# Reading a binder interface on a DUF192 domain-containing protein

The target is a DUF192 domain-containing protein from Gammaproteobacteria.

Target sequence: MGRLGRGWLLMLALFAVTPLQAQAIQAMLGGHSFQLELVADPDSRRQGLMGRTDLAAGEGMLFDFPEGTRPVIWMRNMQISLDLLFVDENARLVQIFAKVPPCAAPPCALYQADQALRFVIEVPPGTAEKLGLEVGDRLDLADHQLSPPPPY

Starting binder sequence: MKDYKNMTPEELMEYLENATDEELEEAAKAFGLDIEALKKQARKPNKSIKDKKNLQFYIRAAILFEKLGGDRAIEMPDPDKQ

Structure prediction before any mutation:
Amino acid sequence: MGRLGRGWLLMLALFAVTPLQAQAIQAMLGGHSFQLELVADPDSRRQGLMGRTDLAAGEGMLFDFPEGTRPVIWMRNMQISLDLLFVDENARLVQIFAKVPPCAAPPCALYQADQALRFVIEVPPGTAEKLGLEVGDRLDLADHQLSPPPPY
Amino acid sequence: MKDYKNMTPEELMEYLENATDEELEEAAKAFGLDIEALKKQARKPNKSIKDKKNLQFYIRAAILFEKLGGDRAIEMPDPDKQ
């Protein structure tokens, strides 16, 4: 005789493992705050924003490349359009590719760095125009450019 | 014809960095790329490409993207760091 209520056994789901969070950089672009997901290892740079179906205003990704890298970007396997901001080791904006569309199948357009550079920033399409970003602008990357570049 | 499919990406990148115009064309064809189409496409987003050296860089990157197939970025050495 006795009711055995084991409602406490369902509480074990409350201890689910929290996934590790990617690093983020709090940047200021054209006077507006952005949270940029940092991708500084080869695997995360290869993945980029593939598989994402949206990217909110004030969100983006900061690619950090090894010394002497001249990156080339394509939009294959992307589901969203982007602005691509090419940034040198002094946090200066050196190239802008605006409103670049996804590419469903080759041949895909390639977006080529003109020289070795340290960063690519990916943000929602139209961001550079809305915020008045121009080639030559010094970006506020929370001094991340002062850290050593990643190993390759 | 070289066996480009059996090269690692690193071996292919090194080969392409030192390739002649003929070798680049051969490699591009092996990956199903049309050089003349690549030349036209290169300038659409990359208005700064005005010389042969930067166009060859574009062609090398195109070959490597076909080799790798799924990456968002190719991390090329800067040829001007000599």

The structures here, and the verdicts on how well each design binds, are all computed predictions; no experiment stands behind them.

## Around the binder's strand and the inner face of helix 4

Q: The first step joins R72W + D78S. On the binder, Arg72 sits in the loop before the strand. It pairs through its backbone with the target's Arg46 and Trp74, packs on Met50 and Met78, and its side chain hydrogen-bonds to the backbone of Trp74 and forms a salt bridge with Glu122. Asp78, in the loop after the strand, pairs with Gly68 through its backbone, packs on Arg70 and Ala116, and its side chain hydrogen-bonds to the backbone of Ala116. I need a binder at least as good as the parent. Is this variant predicted to clear that bar?

A: No, it is predicted to fall short, so the parent stays. Trp72 keeps the backbone pairing and spreads over Gly48, Met50, Phe63, Ile73, Met78 and Glu122, with a hydrogen bond to Glu122. Ser78 keeps only its backbone pairing with Gly68. A likely factor is that tryptophan carries no positive charge to pair with Glu122, but this step cannot separate the two mutations.

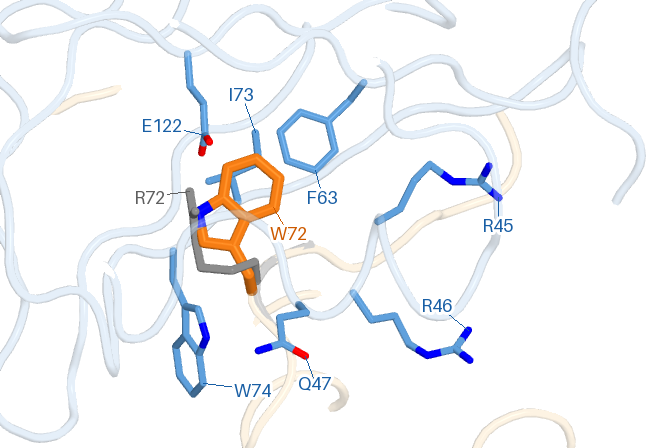
Close-up of R72W, with the old side chain in gray, the new one in orange and target residues including Arg46, Phe63, Trp74 and Glu122 in blue. Each close-up shows one of several predicted models, with close polar atoms joined by dashes; the discussion ignores those that don't recur across predictions.

Q: The next step is F65M + E75G. Binder Phe65, on helix 4, packs on the target's Val72, Ile73, Trp74 and Leu110. Binder Glu75, on the strand, packs on Arg45, Phe65 and Thr69 and forms a salt bridge with Arg45. Is this variant predicted to bind the target more weakly than the parent, or more strongly?

A: Probably neither; the prediction puts them roughly equal, and the parent is kept. Met65 packs on Trp74 alone, and Gly75 makes only slight contacts. Tyr58 also loses its backbone hydrogen bond to Gln112. Elsewhere, binder Glu66 gains a salt bridge with Arg76 and packs on Trp74, and the side chain of Gln41 gains a hydrogen bond to the backbone of Pro107. These gains may offset the losses, though that is only an inference.

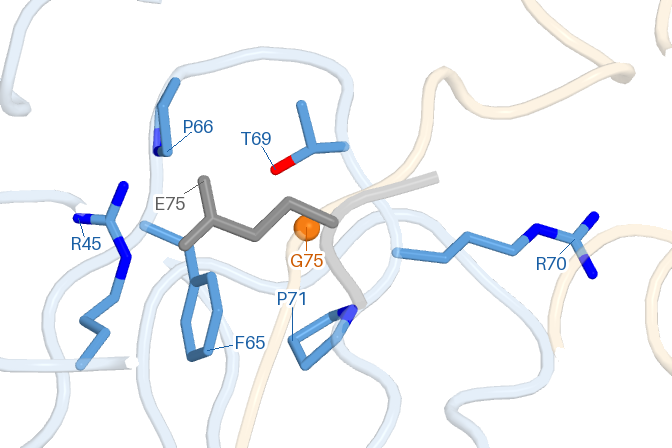
Close-up of E75G beside the target's Arg45, Phe65, Thr69 and Arg70.

Q: Now take A61E alone. Binder Ala61 is a small residue on helix 4 that packs on the target's Val72. How would predicted binding to the target shift if the binder took on this mutation?

A: It would probably weaken, and by a large margin, so the parent is unchanged. The model gives no trustworthy placement for the variant, so its new contacts cannot be read. The likely problem is size and charge: glutamate is much bulkier than alanine and brings a negative charge to a spot facing a greasy valine.

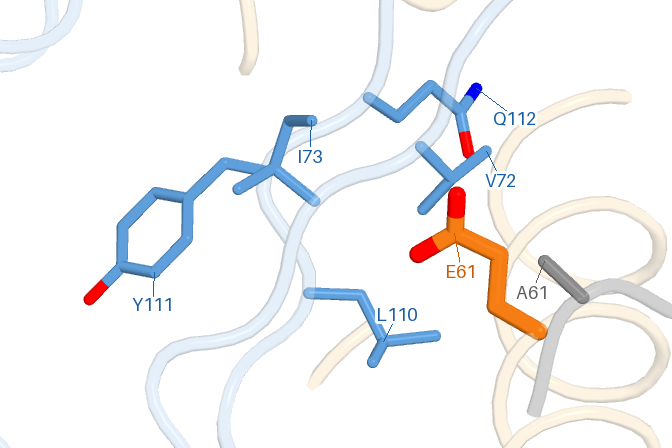
Close-up of A61E, with the variant laid onto the earlier design's pose, near the target's Val72, Ile73 and Leu110.

Q: This step combines I49H + E66I. Binder Ile49, in the loop before helix 4, lightly touches the target's Gln112. Binder Glu66, on helix 4, lightly touches Trp74 and Pro106. Choose one label: beneficial, detrimental or neutral.

A: Detrimental, by prediction, and the parent stays. Ile66 now packs on Pro106, and Arg72 gains packing on Gln47, but His49 holds no lasting contact. Nearby, Gln41 loses Ala109, Pro45 loses Tyr111, and Asn46 loses its side-chain hydrogen bond to the backbone of Leu110. Those losses may outweigh the gains, but neither mutation can be blamed alone.

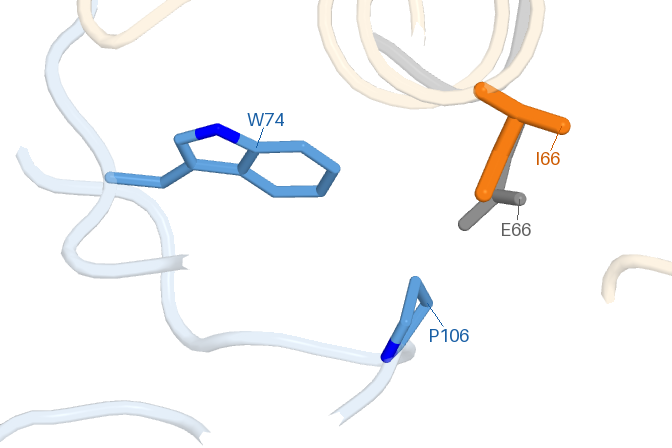
Close-up of E66I beside the target's Trp74 and Pro106.

## The loop before helix 4, the aromatic pair and the strand

Q: Here the step is I49V + A73I. Binder Ile49 lightly touches the target's Gln112. Binder Ala73, at the start of the strand, lightly touches Arg45, Val72 and Ile73. I need a binder at least as good as the parent. Is this variant predicted to qualify?

A: Yes, and it is predicted to surpass it. Both mutations are carried forward in a new parent. Val49 still only grazes Gln112, while Ile73 now packs on the target's Phe63, Phe65 and Ile73. A larger greasy side chain among greasy neighbors is a plausible source of the gain, although the two mutations were not tested apart.

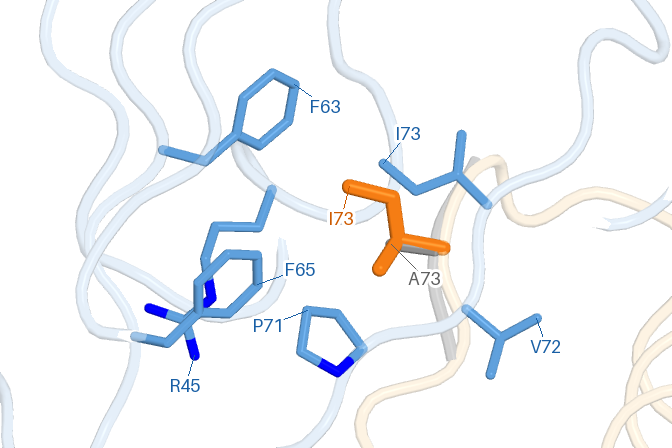
Close-up of A73I beside the target's Phe63, Phe65, Val72 and Ile73.

Q: The step F57M + Y58I changes two neighbors on helix 4. Binder Phe57 packs on the target's Arg70, Val72 and Gln112. Binder Tyr58 packs on Leu110 and Gln112, its side chain hydrogen-bonds to the backbone of Leu110, and its own backbone hydrogen-bonds to Gln112. Is the variant's predicted binding weaker than the parent's, or stronger?

A: Much weaker, according to the prediction, so the parent holds. Met57 keeps Arg70 and Gln112 but loses Val72. Ile58 keeps its packing but neither hydrogen bond. Asp78 gains a salt bridge with Arg70 and packing on Gly68, and Gln41 trades Ala109 for Leu110, while Pro45 loses Phe97 and Tyr111. One probable cost is polar: isoleucine's side chain cannot form hydrogen bonds.

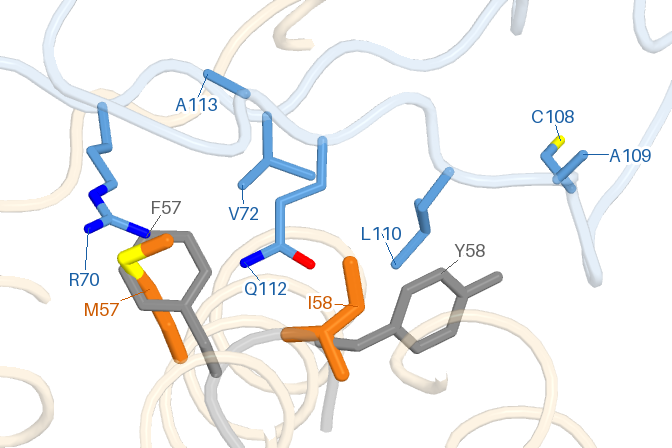
Close-up of F57M + Y58I beside the target's Arg70, Val72, Leu110 and Gln112.

Q: V49Y is a single mutation in the loop before helix 4, where binder Val49 lightly touches the target's Gln112. How would predicted binding shift if the binder took it on?

A: It would likely weaken, and the parent remains in place. Tyr49 makes only a slight contact with Asp114. Its neighbors change more: Asn46 loses its side-chain hydrogen bonds to the backbones of Leu110 and Gln112, and Pro45 loses Phe97. The bulk of tyrosine may disturb this loop, which is an inference from those losses.

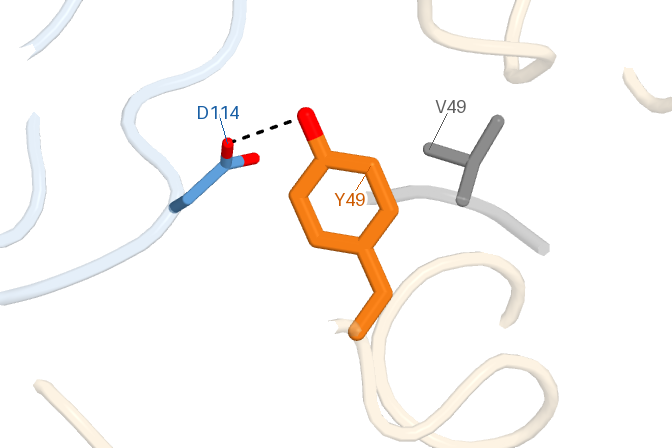
Close-up of V49Y near the target's Asp114, with the old binder laid onto the new pose.

Q: Next comes I73E + E75M, two changes on the binder's strand. Ile73 packs on the target's Phe63, Phe65 and Ile73. Glu75 packs on Arg45, Phe65 and Thr69 and forms a salt bridge with Arg45. Is the pair beneficial, detrimental or neutral?

A: Detrimental, and strongly so in the prediction; the parent is kept. Glu73 takes over a salt bridge with Arg45 and packs on Arg45 and Phe65, while Met75 packs on Phe65, Pro66 and Thr69. Binder Gly69 also gains a backbone hydrogen bond to Arg76. So a salt bridge to Arg45 survives, but a charged residue has replaced a greasy one beside Phe63 and Ile73, which probably hurts.

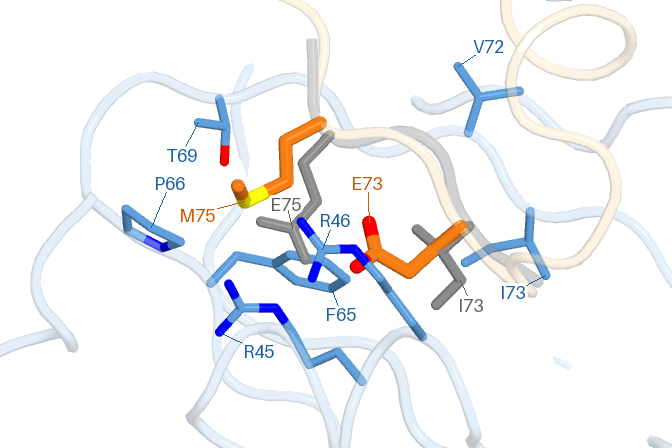
Close-up of I73E + E75M beside the target's Arg45, Phe65, Pro66 and Thr69.

Q: D71S alters the loop before the strand. In the current parent, binder Asp71 packs on the target's Arg46, forms a salt bridge with it, and makes a backbone hydrogen bond to Trp74. Is the variant predicted to at least equal the parent?

A: No, it is predicted to fall far short, and the parent stands. Ser71 still packs on Arg46 and keeps the backbone hydrogen bond, but the salt bridge is gone. Pro45 also loses Phe97, and Tyr58 loses its packing on Gln112. Serine has no charge to offer Arg46, which is the likeliest reason for the drop.

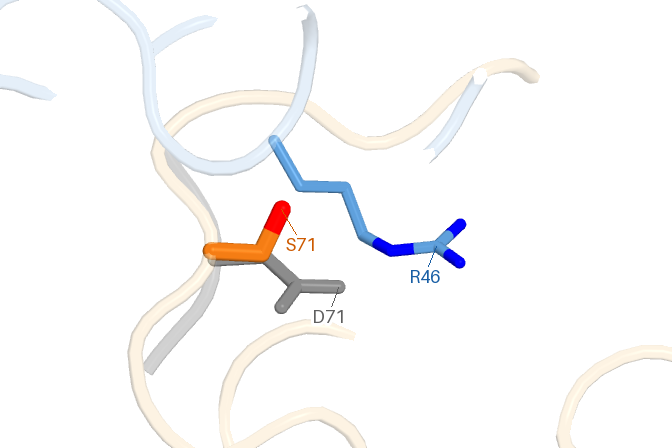
Close-up of D71S beside the target's Arg46.

## Helix 4, its preceding loop and the strand's acid

Q: The step F57Y + E75S pairs a helix 4 residue with a strand residue. Binder Phe57 packs on the target's Arg70, Val72 and Gln112. Binder Glu75 packs on Arg45, Phe65 and Thr69 and has a salt bridge with Arg45. Is this variant's predicted binding weaker or stronger than the parent's?

A: Weaker, by a wide predicted margin, so the parent does not change. Tyr57 keeps all three packing contacts and adds a side-chain hydrogen bond to the backbone of Arg70. Asp78 gains a salt bridge with Arg70. Ser75, though, only skims its surroundings. The lost charge pair with Arg45 is the clearest visible cost, but E75G lost it too, alongside F65M, with no predicted penalty, so the contacts leave the cause open.

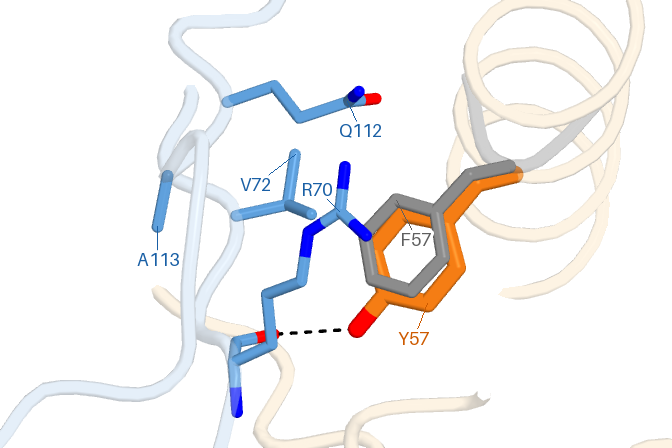
Close-up of F57Y beside the target's Arg70, Val72 and Gln112.

Q: N46S is a single change in the loop after helix 3. The side chain of binder Asn46 hydrogen-bonds to the backbones of the target's Leu110 and Gln112. How would predicted binding shift with serine there?

A: It would probably weaken a great deal, and the parent is retained. Ser46 has no lasting contact with the target. On helix 3, Gln41 loses Ala109, and Pro45 loses both Phe97 and Tyr111. Serine is polar but shorter than asparagine, so it probably cannot replace both hydrogen bonds.

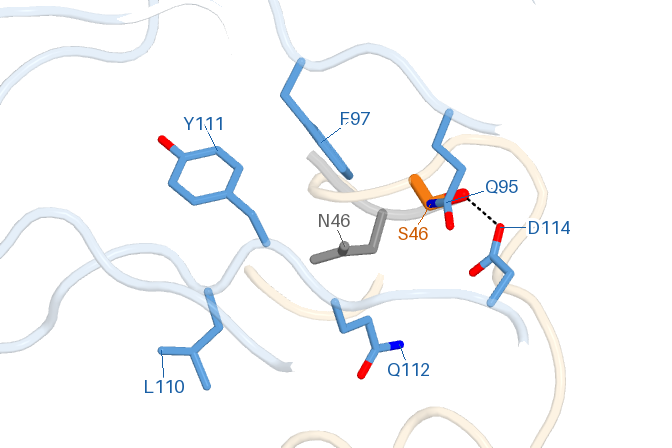
Close-up of N46S beside the target's Leu110, Tyr111, Gln112 and Asp114.

Q: E75D swaps one acid for another on the strand. Binder Glu75 packs on the target's Arg45, Phe65 and Thr69 and forms a salt bridge with Arg45. Which label fits: beneficial, detrimental or neutral?

A: Detrimental, with a large predicted drop, so the parent remains. Asp75 retains the salt bridge and the packing on Phe65 and Thr69, losing only its packing on Arg45. Gly69 gains a backbone hydrogen bond to Arg76. Aspartate is shorter, which may matter, but these contacts do not account for so large a fall.

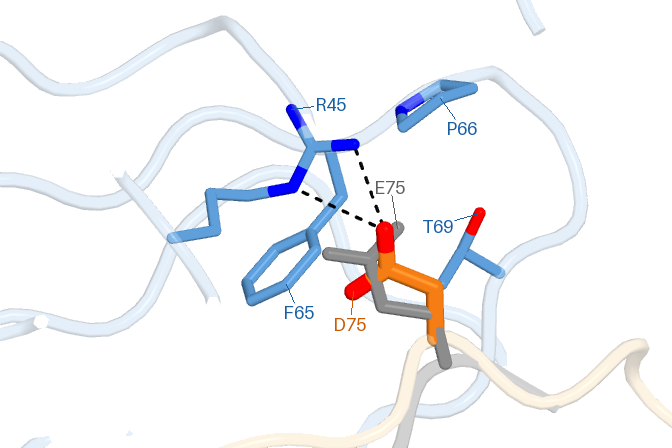
Close-up of E75D beside the target's Arg45, Phe65, Pro66 and Thr69.

Q: F57V tests the first of the helix 4 aromatics alone. Binder Phe57 packs on the target's Arg70, Val72 and Gln112. Is the variant predicted to be at least as good as the parent?

A: No, the prediction has it falling far short, and the parent is kept. Val57 packs only on Gln112. Met76 now packs on Arg70, and Asp78 forms a salt bridge with it, yet Gln41 loses Ala109 and Pro45 loses Phe97 and Tyr111. Valine is smaller and not aromatic, so it probably covers too little of this surface.

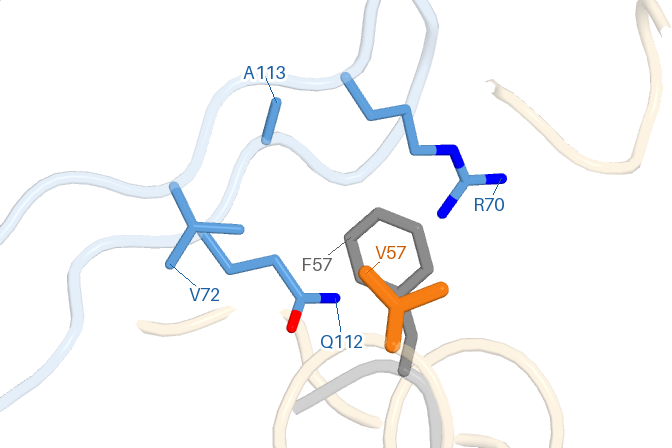
Close-up of F57V beside the target's Arg70, Val72 and Gln112.

Q: Y58L tests the neighboring aromatic alone. Binder Tyr58 packs on the target's Leu110 and Gln112, with a side-chain hydrogen bond to the backbone of Leu110 and a backbone hydrogen bond to Gln112. Is predicted binding weaker than the parent's, or stronger?

A: Far weaker, by prediction; the parent stays. Leu58 packs on Leu110 but has neither hydrogen bond. Gln41 gains a side-chain hydrogen bond to the backbone of Leu110, Lys44 a salt bridge with Asp114, and Asp78 one with Arg70. Pro45 loses Phe97 and Tyr111, and Asn46 loses its hydrogen bond to Leu110. Leucine is greasy but cannot hydrogen-bond through its side chain, a likely part of the cost.

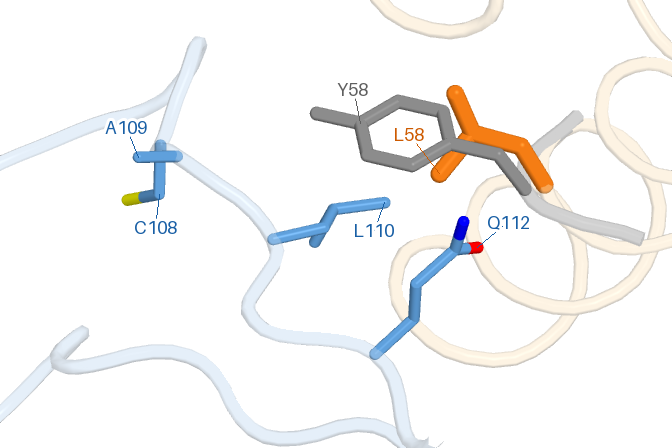
Close-up of Y58L beside the target's Ala109, Leu110 and Gln112.

Q: F57W + Y58F keeps both helix 4 positions aromatic. Binder Phe57 packs on the target's Arg70, Val72 and Gln112; binder Tyr58 packs on Leu110 and Gln112 and makes the two hydrogen bonds just described. How would predicted binding shift?

A: It would likely weaken sharply, leaving the parent as it was. Trp57 keeps all three packing contacts, and Phe58 keeps both of its own, but the two hydrogen bonds at position 58 vanish. Asp78 gains a salt bridge with Arg70 and Pro79 packs on it, while Gln41 loses Ala109 and Pro45 loses Phe97 and Tyr111. Phenylalanine lacks tyrosine's hydroxyl, a probable factor, though the larger Trp57 may also contribute.

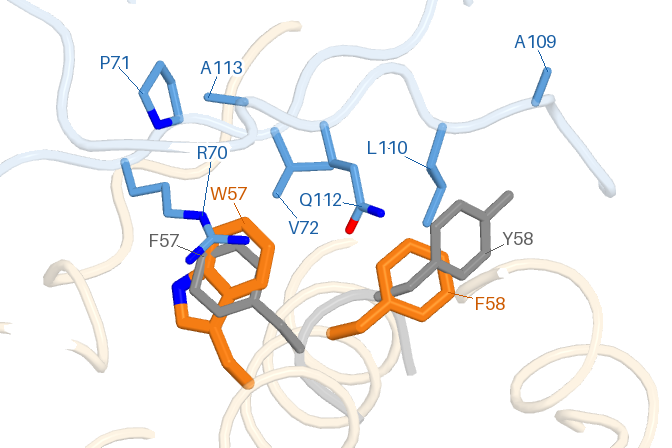
Close-up of F57W + Y58F beside the target's Arg70, Val72, Leu110 and Gln112.

## The loop after the strand, helix 3 and the loop before the strand

Q: D78S now appears by itself. Binder Asp78 pairs with the target's Gly68 through its backbone, packs on Arg70 and Ala116, and makes a side-chain hydrogen bond to the backbone of Ala116. Beneficial, detrimental or neutral?

A: Neutral, by prediction, and the parent is not replaced. Ser78 keeps the backbone pairing and the packing on Ala116, losing Arg70 and the side-chain hydrogen bond. The retained backbone pairing may be what counts here. The result also hints that R72W was the costlier half of the first step, although the parent was different then.

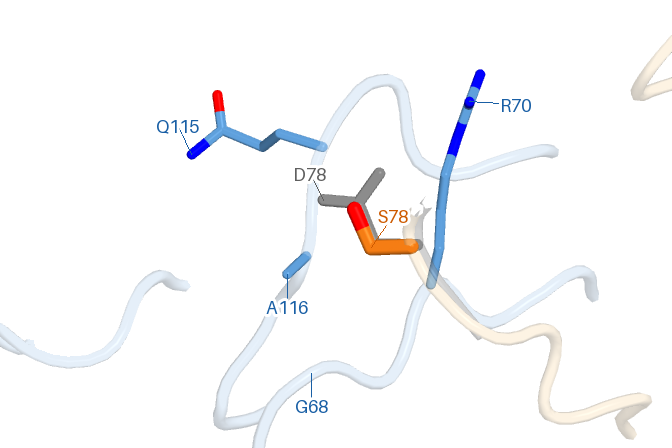
Close-up of D78S beside the target's Gly68, Arg70 and Ala116.

Q: P45V changes helix 3, where binder Pro45 packs on the target's Phe97 and Tyr111. Is the variant predicted to reach the parent's level?

A: Yes, and it is predicted to go beyond it, so P45V is carried into a new parent. Val45 packs on Tyr111 but no longer on Phe97. Valine keeps a greasy side chain here, but the contacts do not explain why the design improves.

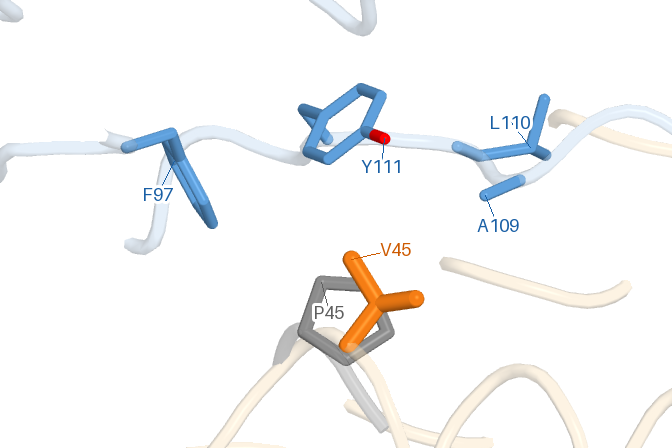
Close-up of P45V beside the target's Phe97, Leu110 and Tyr111.

Q: D71E lengthens the acid in the loop before the strand. Binder Asp71 packs on the target's Arg46, forms a salt bridge with it, and makes a backbone hydrogen bond to Trp74. Is the variant's predicted binding weaker than the parent's, or stronger?

A: Probably neither; the two are predicted to be about equal, and the parent is kept. Glu71 reproduces all three contacts. Both side chains are negatively charged, which likely explains why the exchange is tolerated.

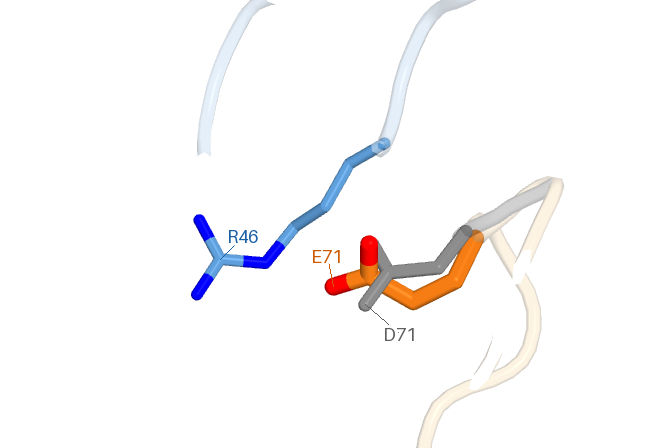
Close-up of D71E beside the target's Arg46.

The best design is therefore the parent carrying I49V + A73I + P45V, and it is predicted to be far better than the starting binder.

Best binder sequence: MKDYKNMTPEELMEYLENATDEELEEAAKAFGLDIEALKKQARKVNKSVKDKKNLQFYIRAAILFEKLGGDRIIEMPDPDKQ

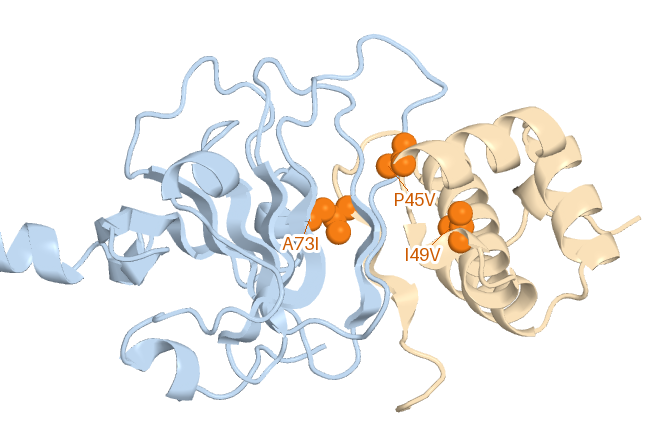
The whole final complex, with the target in pale blue, the binder in pale orange and the side chains that differ from the start shown as orange spheres.

## What this target wants from a binder

The predictions favor an aromatic pair on helix 4. Phe57 covers the target's Arg70, Val72 and Gln112, and valine alone is a poor substitute. Tyr58 offers both a ring and hydrogen bonds near Leu110 and Gln112; leucine alone fails, and isoleucine and phenylalanine fail in company with changes at 57. Just before this helix, Asn46 appears to need its full side chain to reach the target's backbone, and position 49 favors something modest over tyrosine.

The target's arginines call for acids. At position 71, either aspartate or glutamate serves opposite Arg46, while serine does not. At position 75, glutamate is favored opposite Arg45, and even aspartate is predicted to cost a lot. Some doubt remains, since glycine there, combined with F65M, came out even in the original parent. Arg72, facing Glu122, also looks worth keeping, though its replacement was tried only alongside D78S.

Between these charges lies a greasy patch of Phe63, Phe65 and Ile73. Isoleucine at binder position 73 seems to suit it, and glutamate seems not to, though both were tested with partners. Ala61 is best left small and uncharged. Position 78 tolerates serine, and position 45 favors valine over proline.

What to avoid, then, is charge placed against greasy surface, loss of the acids facing arginine, and trimming of the side chains that reach the target's backbone. New contacts alone are no guarantee: several variants gained salt bridges and were still predicted to bind far worse.